Editing a nanobody against a RelE/ParE family toxin

An isoleucine on a strand near the target's N terminus meets the starting nanobody in two ways: its backbone hydrogen-bonds to the CDR3 loop, while aromatic rings from CDR2 and CDR3 rest against it. The target is a bacterial RelE/ParE family toxin from a type II toxin-antitoxin system, and the binder is a 124-residue VHH. All structures and binding outcomes here are computational estimates, and none has been measured.

Target sequence: MIYQVKITPFANRASKKFSPEVKKAAKAALKELAKNPYLGKELQAELSGFWSYKFLRYRIIFKADTQKKAVIVWAVGHRRDIYEAFGGHLLSLSSED

Starting nanobody: QVQLQESGGGLVQPGGSLRLSCAASGFTLDDYSMSWVRQAPGEGREWVSGINPFTDSTDYADSVKGRFTIARDNVKNTLYLLMDSLKSDDTAVYYCAKARYVSLGGSLSDIDSWGQGTQVTVSS

Numbering runs sequentially along each chain and follows no antibody scheme. The isoleucine is target Ile7, and CDR3 lies along its strand, past target Gln4, Val5 and Lys6. CDR1 faces a helix bearing target Pro9, Asn12, Arg13 and Lys16. Each mutant is made from, and compared with, the best design so far, called the incumbent.

L104S changes a CDR3 leucine that touches target Val5 and Leu30 and shares a backbone hydrogen bond with Val5. Applied to the starting binder, the edit is predicted to benefit binding, and the mutant becomes the incumbent. Ser104 gives up those contacts and hydrogen-bonds through its backbone to target Gln4. Lost packing does not explain a gain, though a smaller residue may let the loop settle more comfortably.

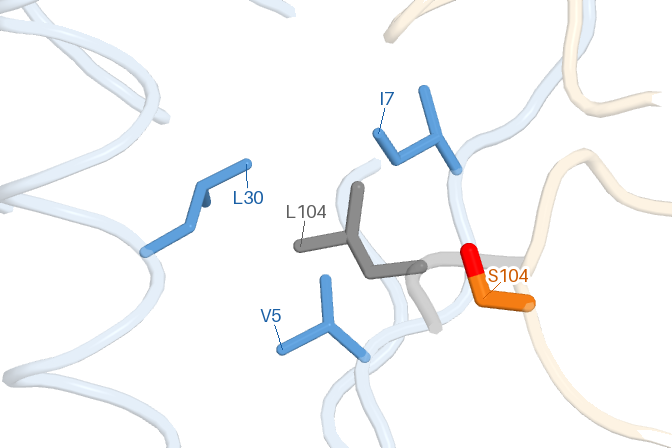
L104S beside target Val5, Ile7 and Leu30, with the old side chain gray, the new one orange and target residues blue. Here and below, any dashes link polar atoms that lie close in one sampled model; the text goes by what most predictions agree on, which may be fewer bonds.

S103T/D110Y alters two CDR3 residues that lie against target Lys6, with Asp110 also forming a salt bridge to it. Bearing these edits, the binder is predicted to bind far less strongly. Thr103 adds hydrogen bonds to target Gln4 and the Val5 backbone, while Tyr110 still touches Lys6 but cannot pair with its charge. The lost salt bridge is a plausible cause, although the edits are not separated.

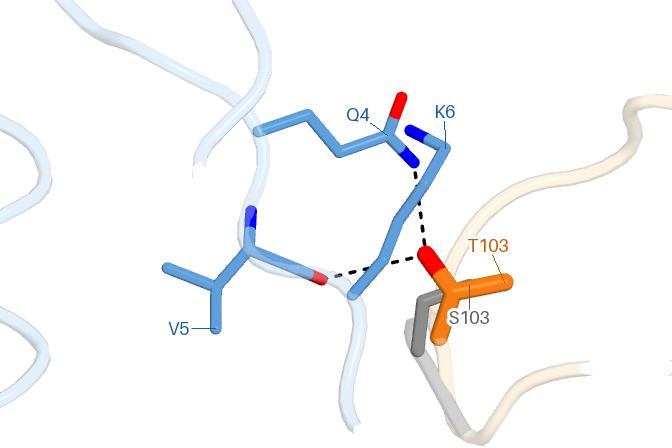
S103T with target Gln4, Val5 and Lys6.

F54N replaces the CDR2 ring that sits among target Ile7, Ser15, Lys23, Lys27 and Leu30, at a position whose backbone bonds to Lys23. For this mutant, predicted affinity declines sharply. No reliable bound arrangement emerges, so there are no new contacts to read. A small polar amide is probably a poor match for a surface made largely of aliphatic carbon.

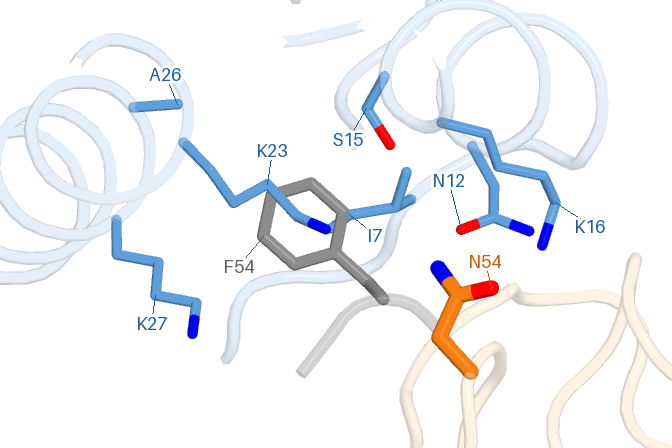
F54N laid onto the incumbent's pose, near target Ile7, Ser15, Lys23 and Lys27.

S103Y puts an aromatic ring in place of the CDR3 serine that touches target Lys6. Engineered into the incumbent, the edit is expected to loosen binding greatly. The binder can no longer be placed with confidence, perhaps because tyrosine is too bulky to fit so close to the target strand.

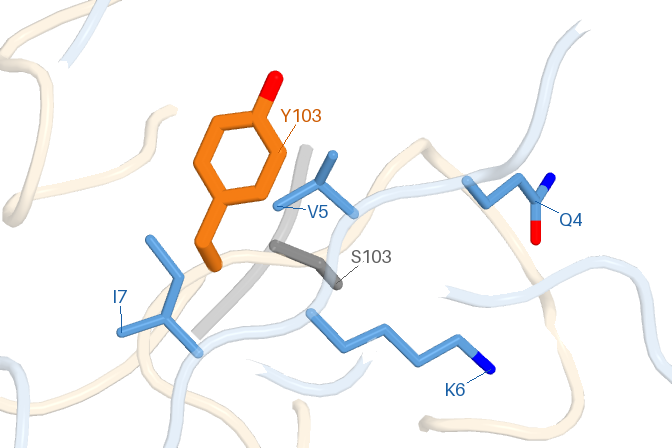
S103Y along the target strand from Gln4 to Ile7.

D31W/V102Y edits CDR1 Asp31, salt-bridged to target Arg13, and CDR3 Val102, which pairs backbones with target Ile7 and touches both it and Asn12. The combination is predicted to be highly detrimental to binding. The modelled complex is too uncertain to interpret. Losing the charge pair or crowding the interface with large rings could each be responsible.

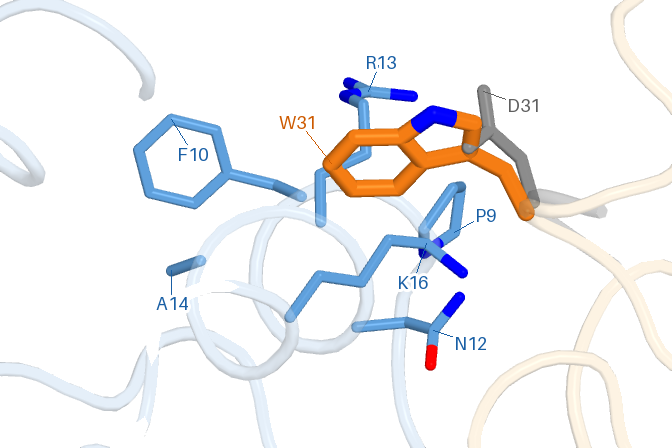
D31W superimposed on the incumbent's pose, with target Pro9, Asn12, Arg13 and Lys16.

P53W/D110Q changes a CDR2 proline that grazes target Asn12 and the CDR3 aspartate paired with target Lys6. With both edits, the binder is computed to bind much more weakly. It finds no dependable position on the target. Neutral glutamine cannot keep the salt bridge, but the bulk of tryptophan in CDR2 may matter as much.

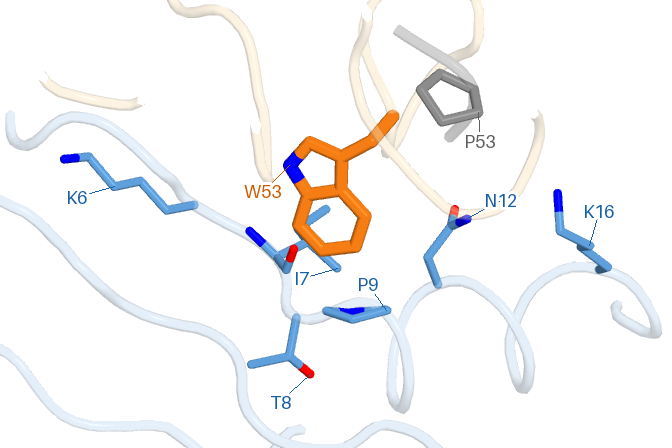
P53W laid onto the incumbent's pose, near target Ile7, Pro9, Asn12 and Lys16.

S104Q lengthens the CDR3 serine whose backbone bonds to target Gln4. For this mutant, predicted affinity holds about steady, and the incumbent keeps its serine. Gln104 only brushes target Gln4, while binder Pro53 gains a backbone hydrogen bond to target Lys16. A polar side chain at this position seems to contribute little directly.

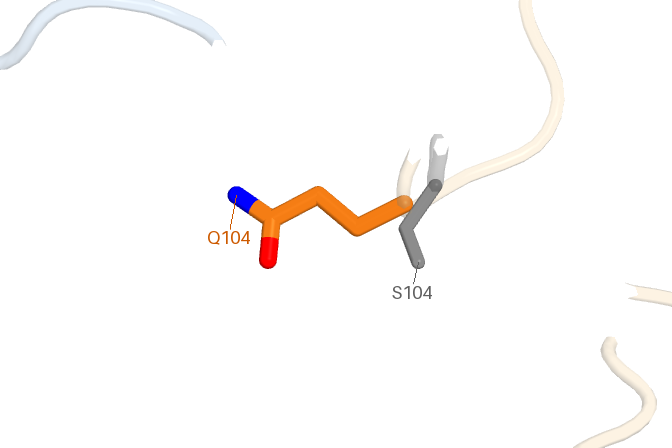
S104Q, with no target residue near enough to be drawn.

D31R/S104D reverses the CDR1 charge paired with target Arg13 and puts an acid at the CDR3 position that bonds to target Gln4. Built into the incumbent, the pair is predicted to loosen binding. Arg31 brings positive charge close to target Arg13, Asp104 scarcely reaches Gln4, and binder Phe54 loses contact with target Lys27. Repulsion is the likeliest reason, though Asp104 may share the blame.

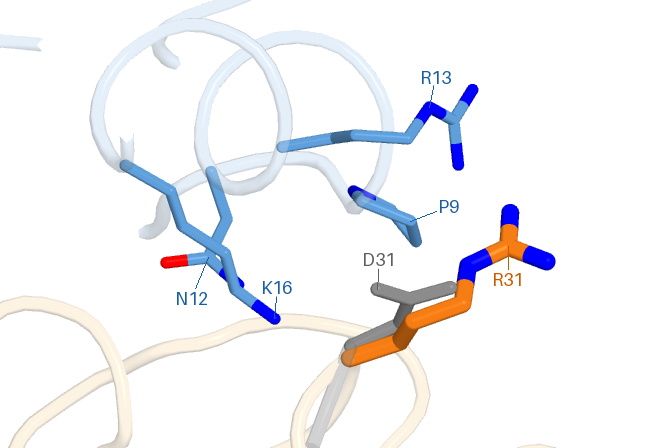
D31R with target Pro9, Asn12, Arg13 and Lys16.

F54V/Y101F shrinks the CDR2 ring lying against target Ile7, Leu30 and their neighbours, and removes the hydroxyl from CDR3 Tyr101, which contacts target Lys6, Ile7, Thr8 and Ile72. Applied to this binder, the edits are predicted to harm binding severely. No trustworthy complex results. Valine may be too short to fill the ring's place, but an effect of the missing hydroxyl cannot be excluded.

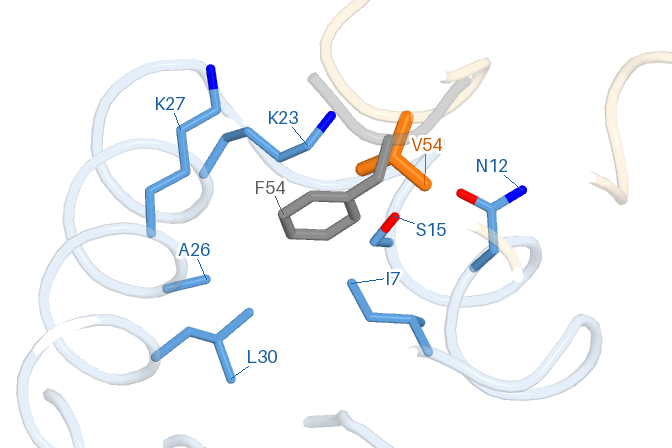
F54V superimposed on the incumbent's pose, among target Ile7, Ser15, Lys23, Lys27 and Leu30.

V102S/S103L swaps the order of nonpolar and polar side chains in CDR3, where Val102 meets target Ile7 and Asn12 and Ser103 meets target Lys6. Bearing these edits, the binder is predicted to bind more strongly, and they join L104S in the new incumbent. Ser102 keeps the backbone bond to Ile7 and the contact with Asn12. Leu103 rests on target Val5 and Ile7 and adds its own backbone bond to Ile7. This closer pairing with the strand appears to outweigh losses elsewhere: binder Asp30 drops its bond to target Asn12, and binder Phe54 lets go of target Ser15 and its bond to Lys23.

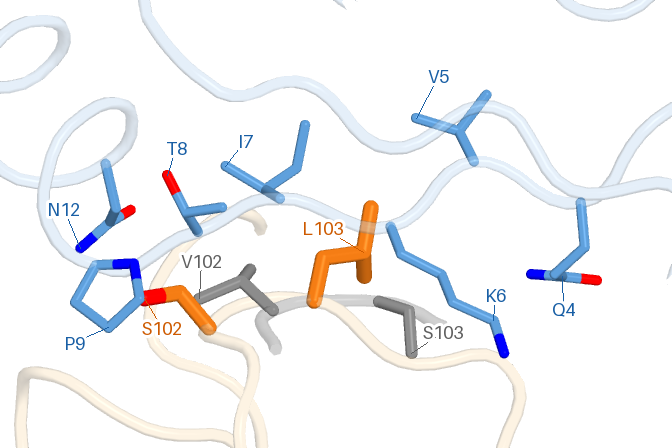
V102S/S103L beside target Val5, Lys6, Ile7 and Asn12.

Y101R/S102E introduces charges at the CDR3 tyrosine covering target Lys6, Ile7, Thr8 and Ile72 and at the serine bonded to Ile7. For this mutant, computed affinity falls steeply. Where the binder sits becomes uncertain. Arginine would replace ring packing with a like charge near target Lys6, and glutamate may crowd the strand, so either could be at fault.

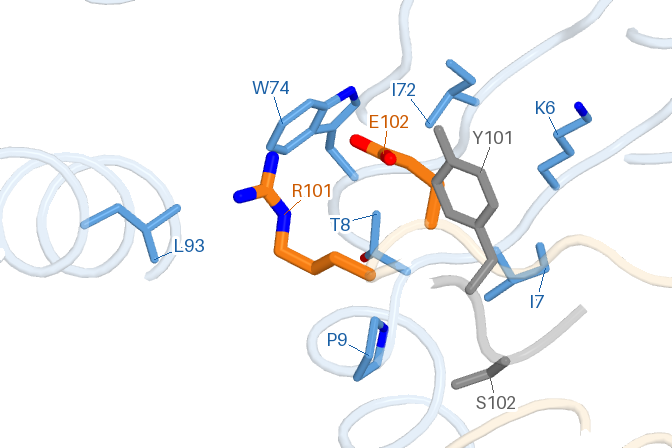
Y101R/S102E laid onto the incumbent's pose, near target Lys6, Ile7, Thr8 and Ile72.

D31K changes only the CDR1 aspartate that forms a salt bridge with target Arg13. Engineered into the incumbent, it is predicted to loosen binding greatly. Lys31 sits near Arg13 with the same charge. Because this edit stands alone, it supports the inference that turning attraction into repulsion here is costly.

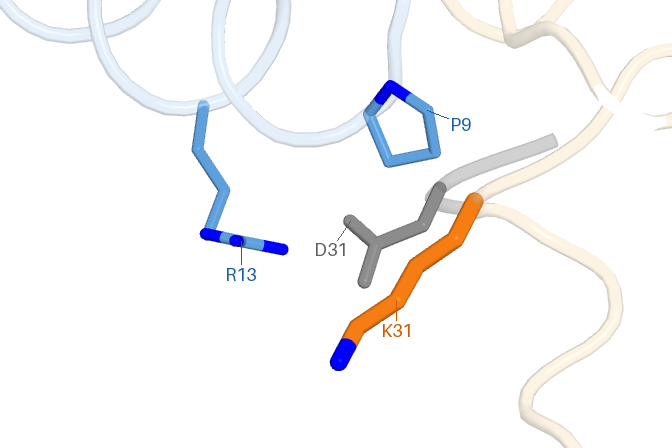
D31K with target Pro9 and Arg13.

D31N/G105D neutralizes the same partner of target Arg13 and adds an acid at CDR3 Gly105, which lightly touches target Gln4. Together the edits are predicted to be detrimental to binding. Asn31 stays against Arg13 without a salt bridge, while Asp105 contacts Gln4 and forms one with target Lys6. The new charge pair apparently fails to repay the old, though losing glycine's flexibility could also count.

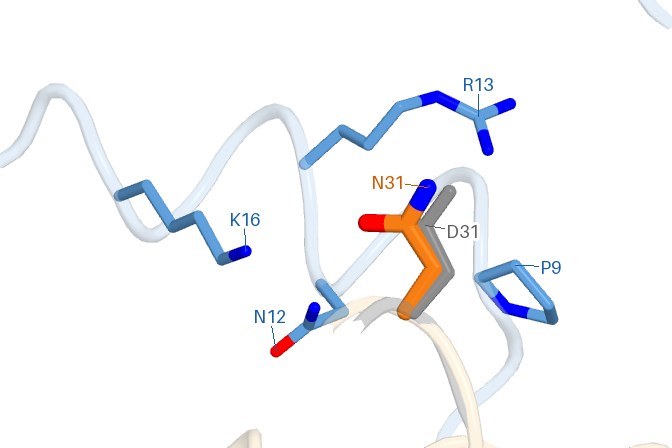
D31N beside target Pro9, Asn12, Arg13 and Lys16.

F54V/Y101F now enters the incumbent carrying Ser102 and Leu103, in which Phe54 touches target Ile7 and Leu30 and Tyr101 has its original partners. With this pair, the binder is expected to bind less strongly. This time the contacts can be read: Phe101 keeps all those of the tyrosine, whereas Val54 touches target Ile7 and Asn12 but misses Leu30. That points toward the shorter residue at position 54, without isolating it.

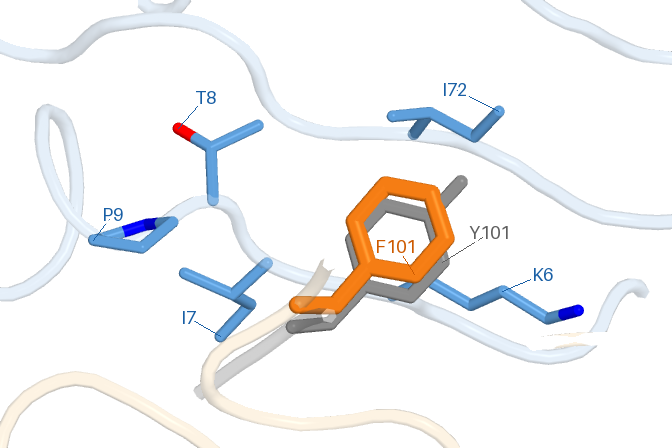
Y101F with target Lys6, Ile7, Thr8, Pro9 and Ile72.

L103R replaces the CDR3 leucine that covers target Val5 and Ile7 and bonds to the Ile7 backbone. For this mutant, modelled affinity declines. Arg103 loses those contacts and lies near the positive charge of target Lys6, and binder Ser102 comes away from target Asn12. Binder Phe54 recovers its contact with target Ser15 and its bond to Lys23, which seems too little to offset a poorer fit along the strand.

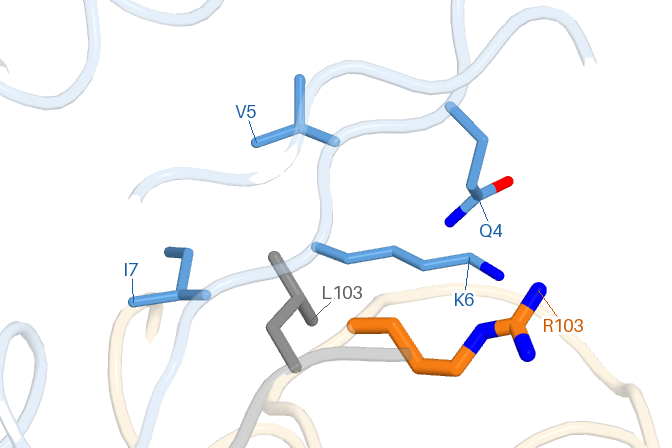
L103R along target Gln4, Val5, Lys6 and Ile7.

S102V restores the original valine where serine bonds to target Ile7 and touches Asn12. Made in the incumbent, the reversion is predicted to weaken binding substantially. Val102 keeps both contacts and adds target Pro9, but binder Asp31 loses its salt bridge to target Arg13 and binder Phe54 leaves target Leu30. Serine therefore matters in the predictions when Leu103 is present, possibly because a branched neighbour shifts how the whole binder sits.

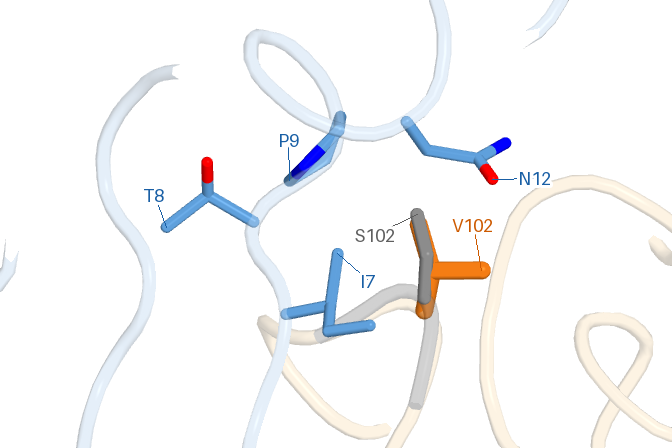
S102V with target Ile7, Thr8, Pro9 and Asn12.

D110E adds a methylene to the CDR3 acid paired with target Lys6. Applied to this binder, the edit is predicted to be strongly detrimental. Glu110 keeps the salt bridge and binder Phe54 gains a backbone bond to target Asn12, but binder Leu103 loses its backbone bond to target Ile7. The longer side chain may nudge the loop off the strand, although the contacts hardly account for so large a drop.

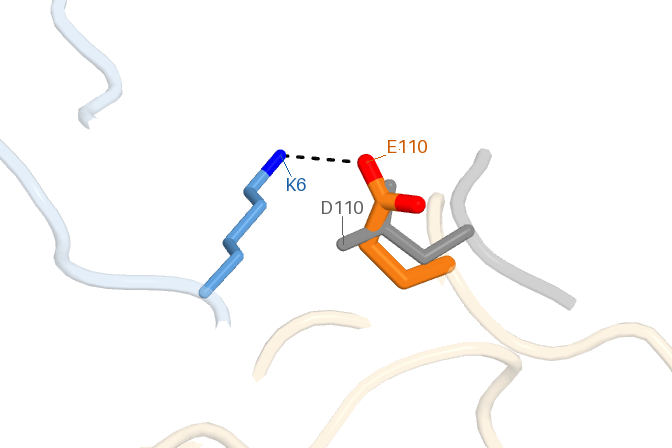
D110E beside target Lys6.

P53Y/G105N enlarges two residues at the fringe of the interface: CDR2 Pro53 skims target Asn12 and Lys16, and CDR3 Gly105 skims target Gln4. Bearing both edits, the binder is predicted to bind far less strongly. Tyr53 makes only glancing contact with Asn12, and Asn105 rests on Gln4. Binder Asp31 gains a salt bridge to target Lys16, and binder Phe54 reaches target Ser15. These contacts do not explain the loss; proline and glycine may be needed to shape their loops.

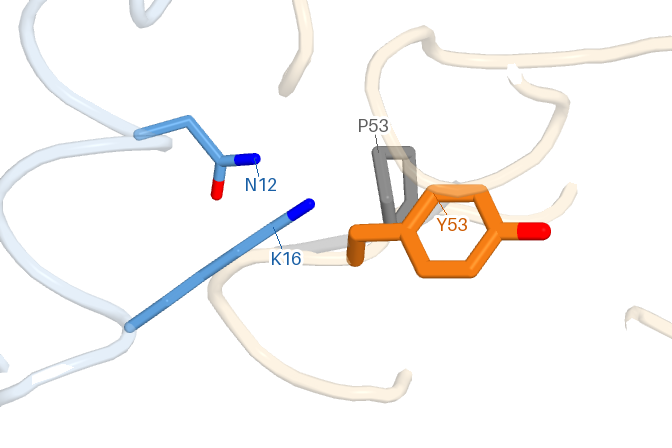
P53Y with target Asn12 and Lys16.

The best design overall is V102S/S103L/L104S. It is predicted to bind far better than the starting nanobody, and its interface is modelled with confidence.

Final nanobody: QVQLQESGGGLVQPGGSLRLSCAASGFTLDDYSMSWVRQAPGEGREWVSGINPFTDSTDYADSVKGRFTIARDNVKNTLYLLMDSLKSDDTAVYYCAKARYSLSGGSLSDIDSWGQGTQVTVSS

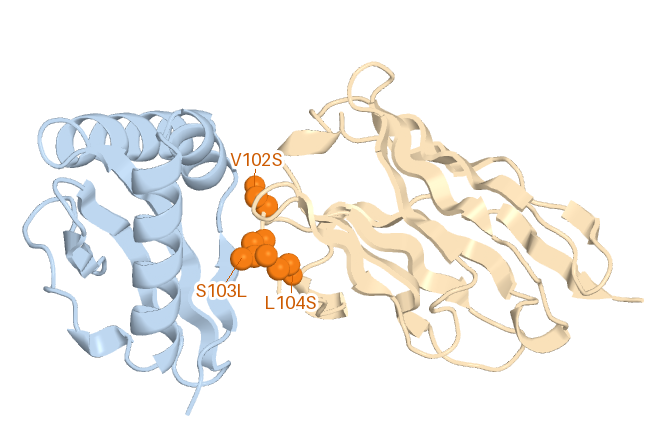
The whole final complex, with the target pale blue, the binder pale orange and the side chains of V102S/S103L/L104S as orange spheres.

The predictions favor a binder that pairs its backbone with target Ile7 and surrounds that residue with nonpolar side chains. In CDR3 this means an aromatic ring at 101, a small serine at 102 alongside a leucine at 103 that covers target Val5 and Ile7, and a neutral polar residue at 104, where serine and glutamine fare alike. In CDR2 it means a phenylalanine at 54, large enough to span target Ile7 and Leu30.

Around that core, the predictions favor acids facing the target's positive charges: binder Asp31 for target Arg13, and binder Asp110 for target Lys6, where even glutamate is a poor substitute. Binder Asp30 pairs with target Lys16 and binder Tyr32 rests on target Pro9, though no mutant tests either. The changes to avoid are positive charge near target Arg13 or Lys6, a smaller residue at binder position 54 and tyrosine at 103. Paired edits also suggest, less firmly, keeping large rings away from binder positions 31, 53, 102 and 110.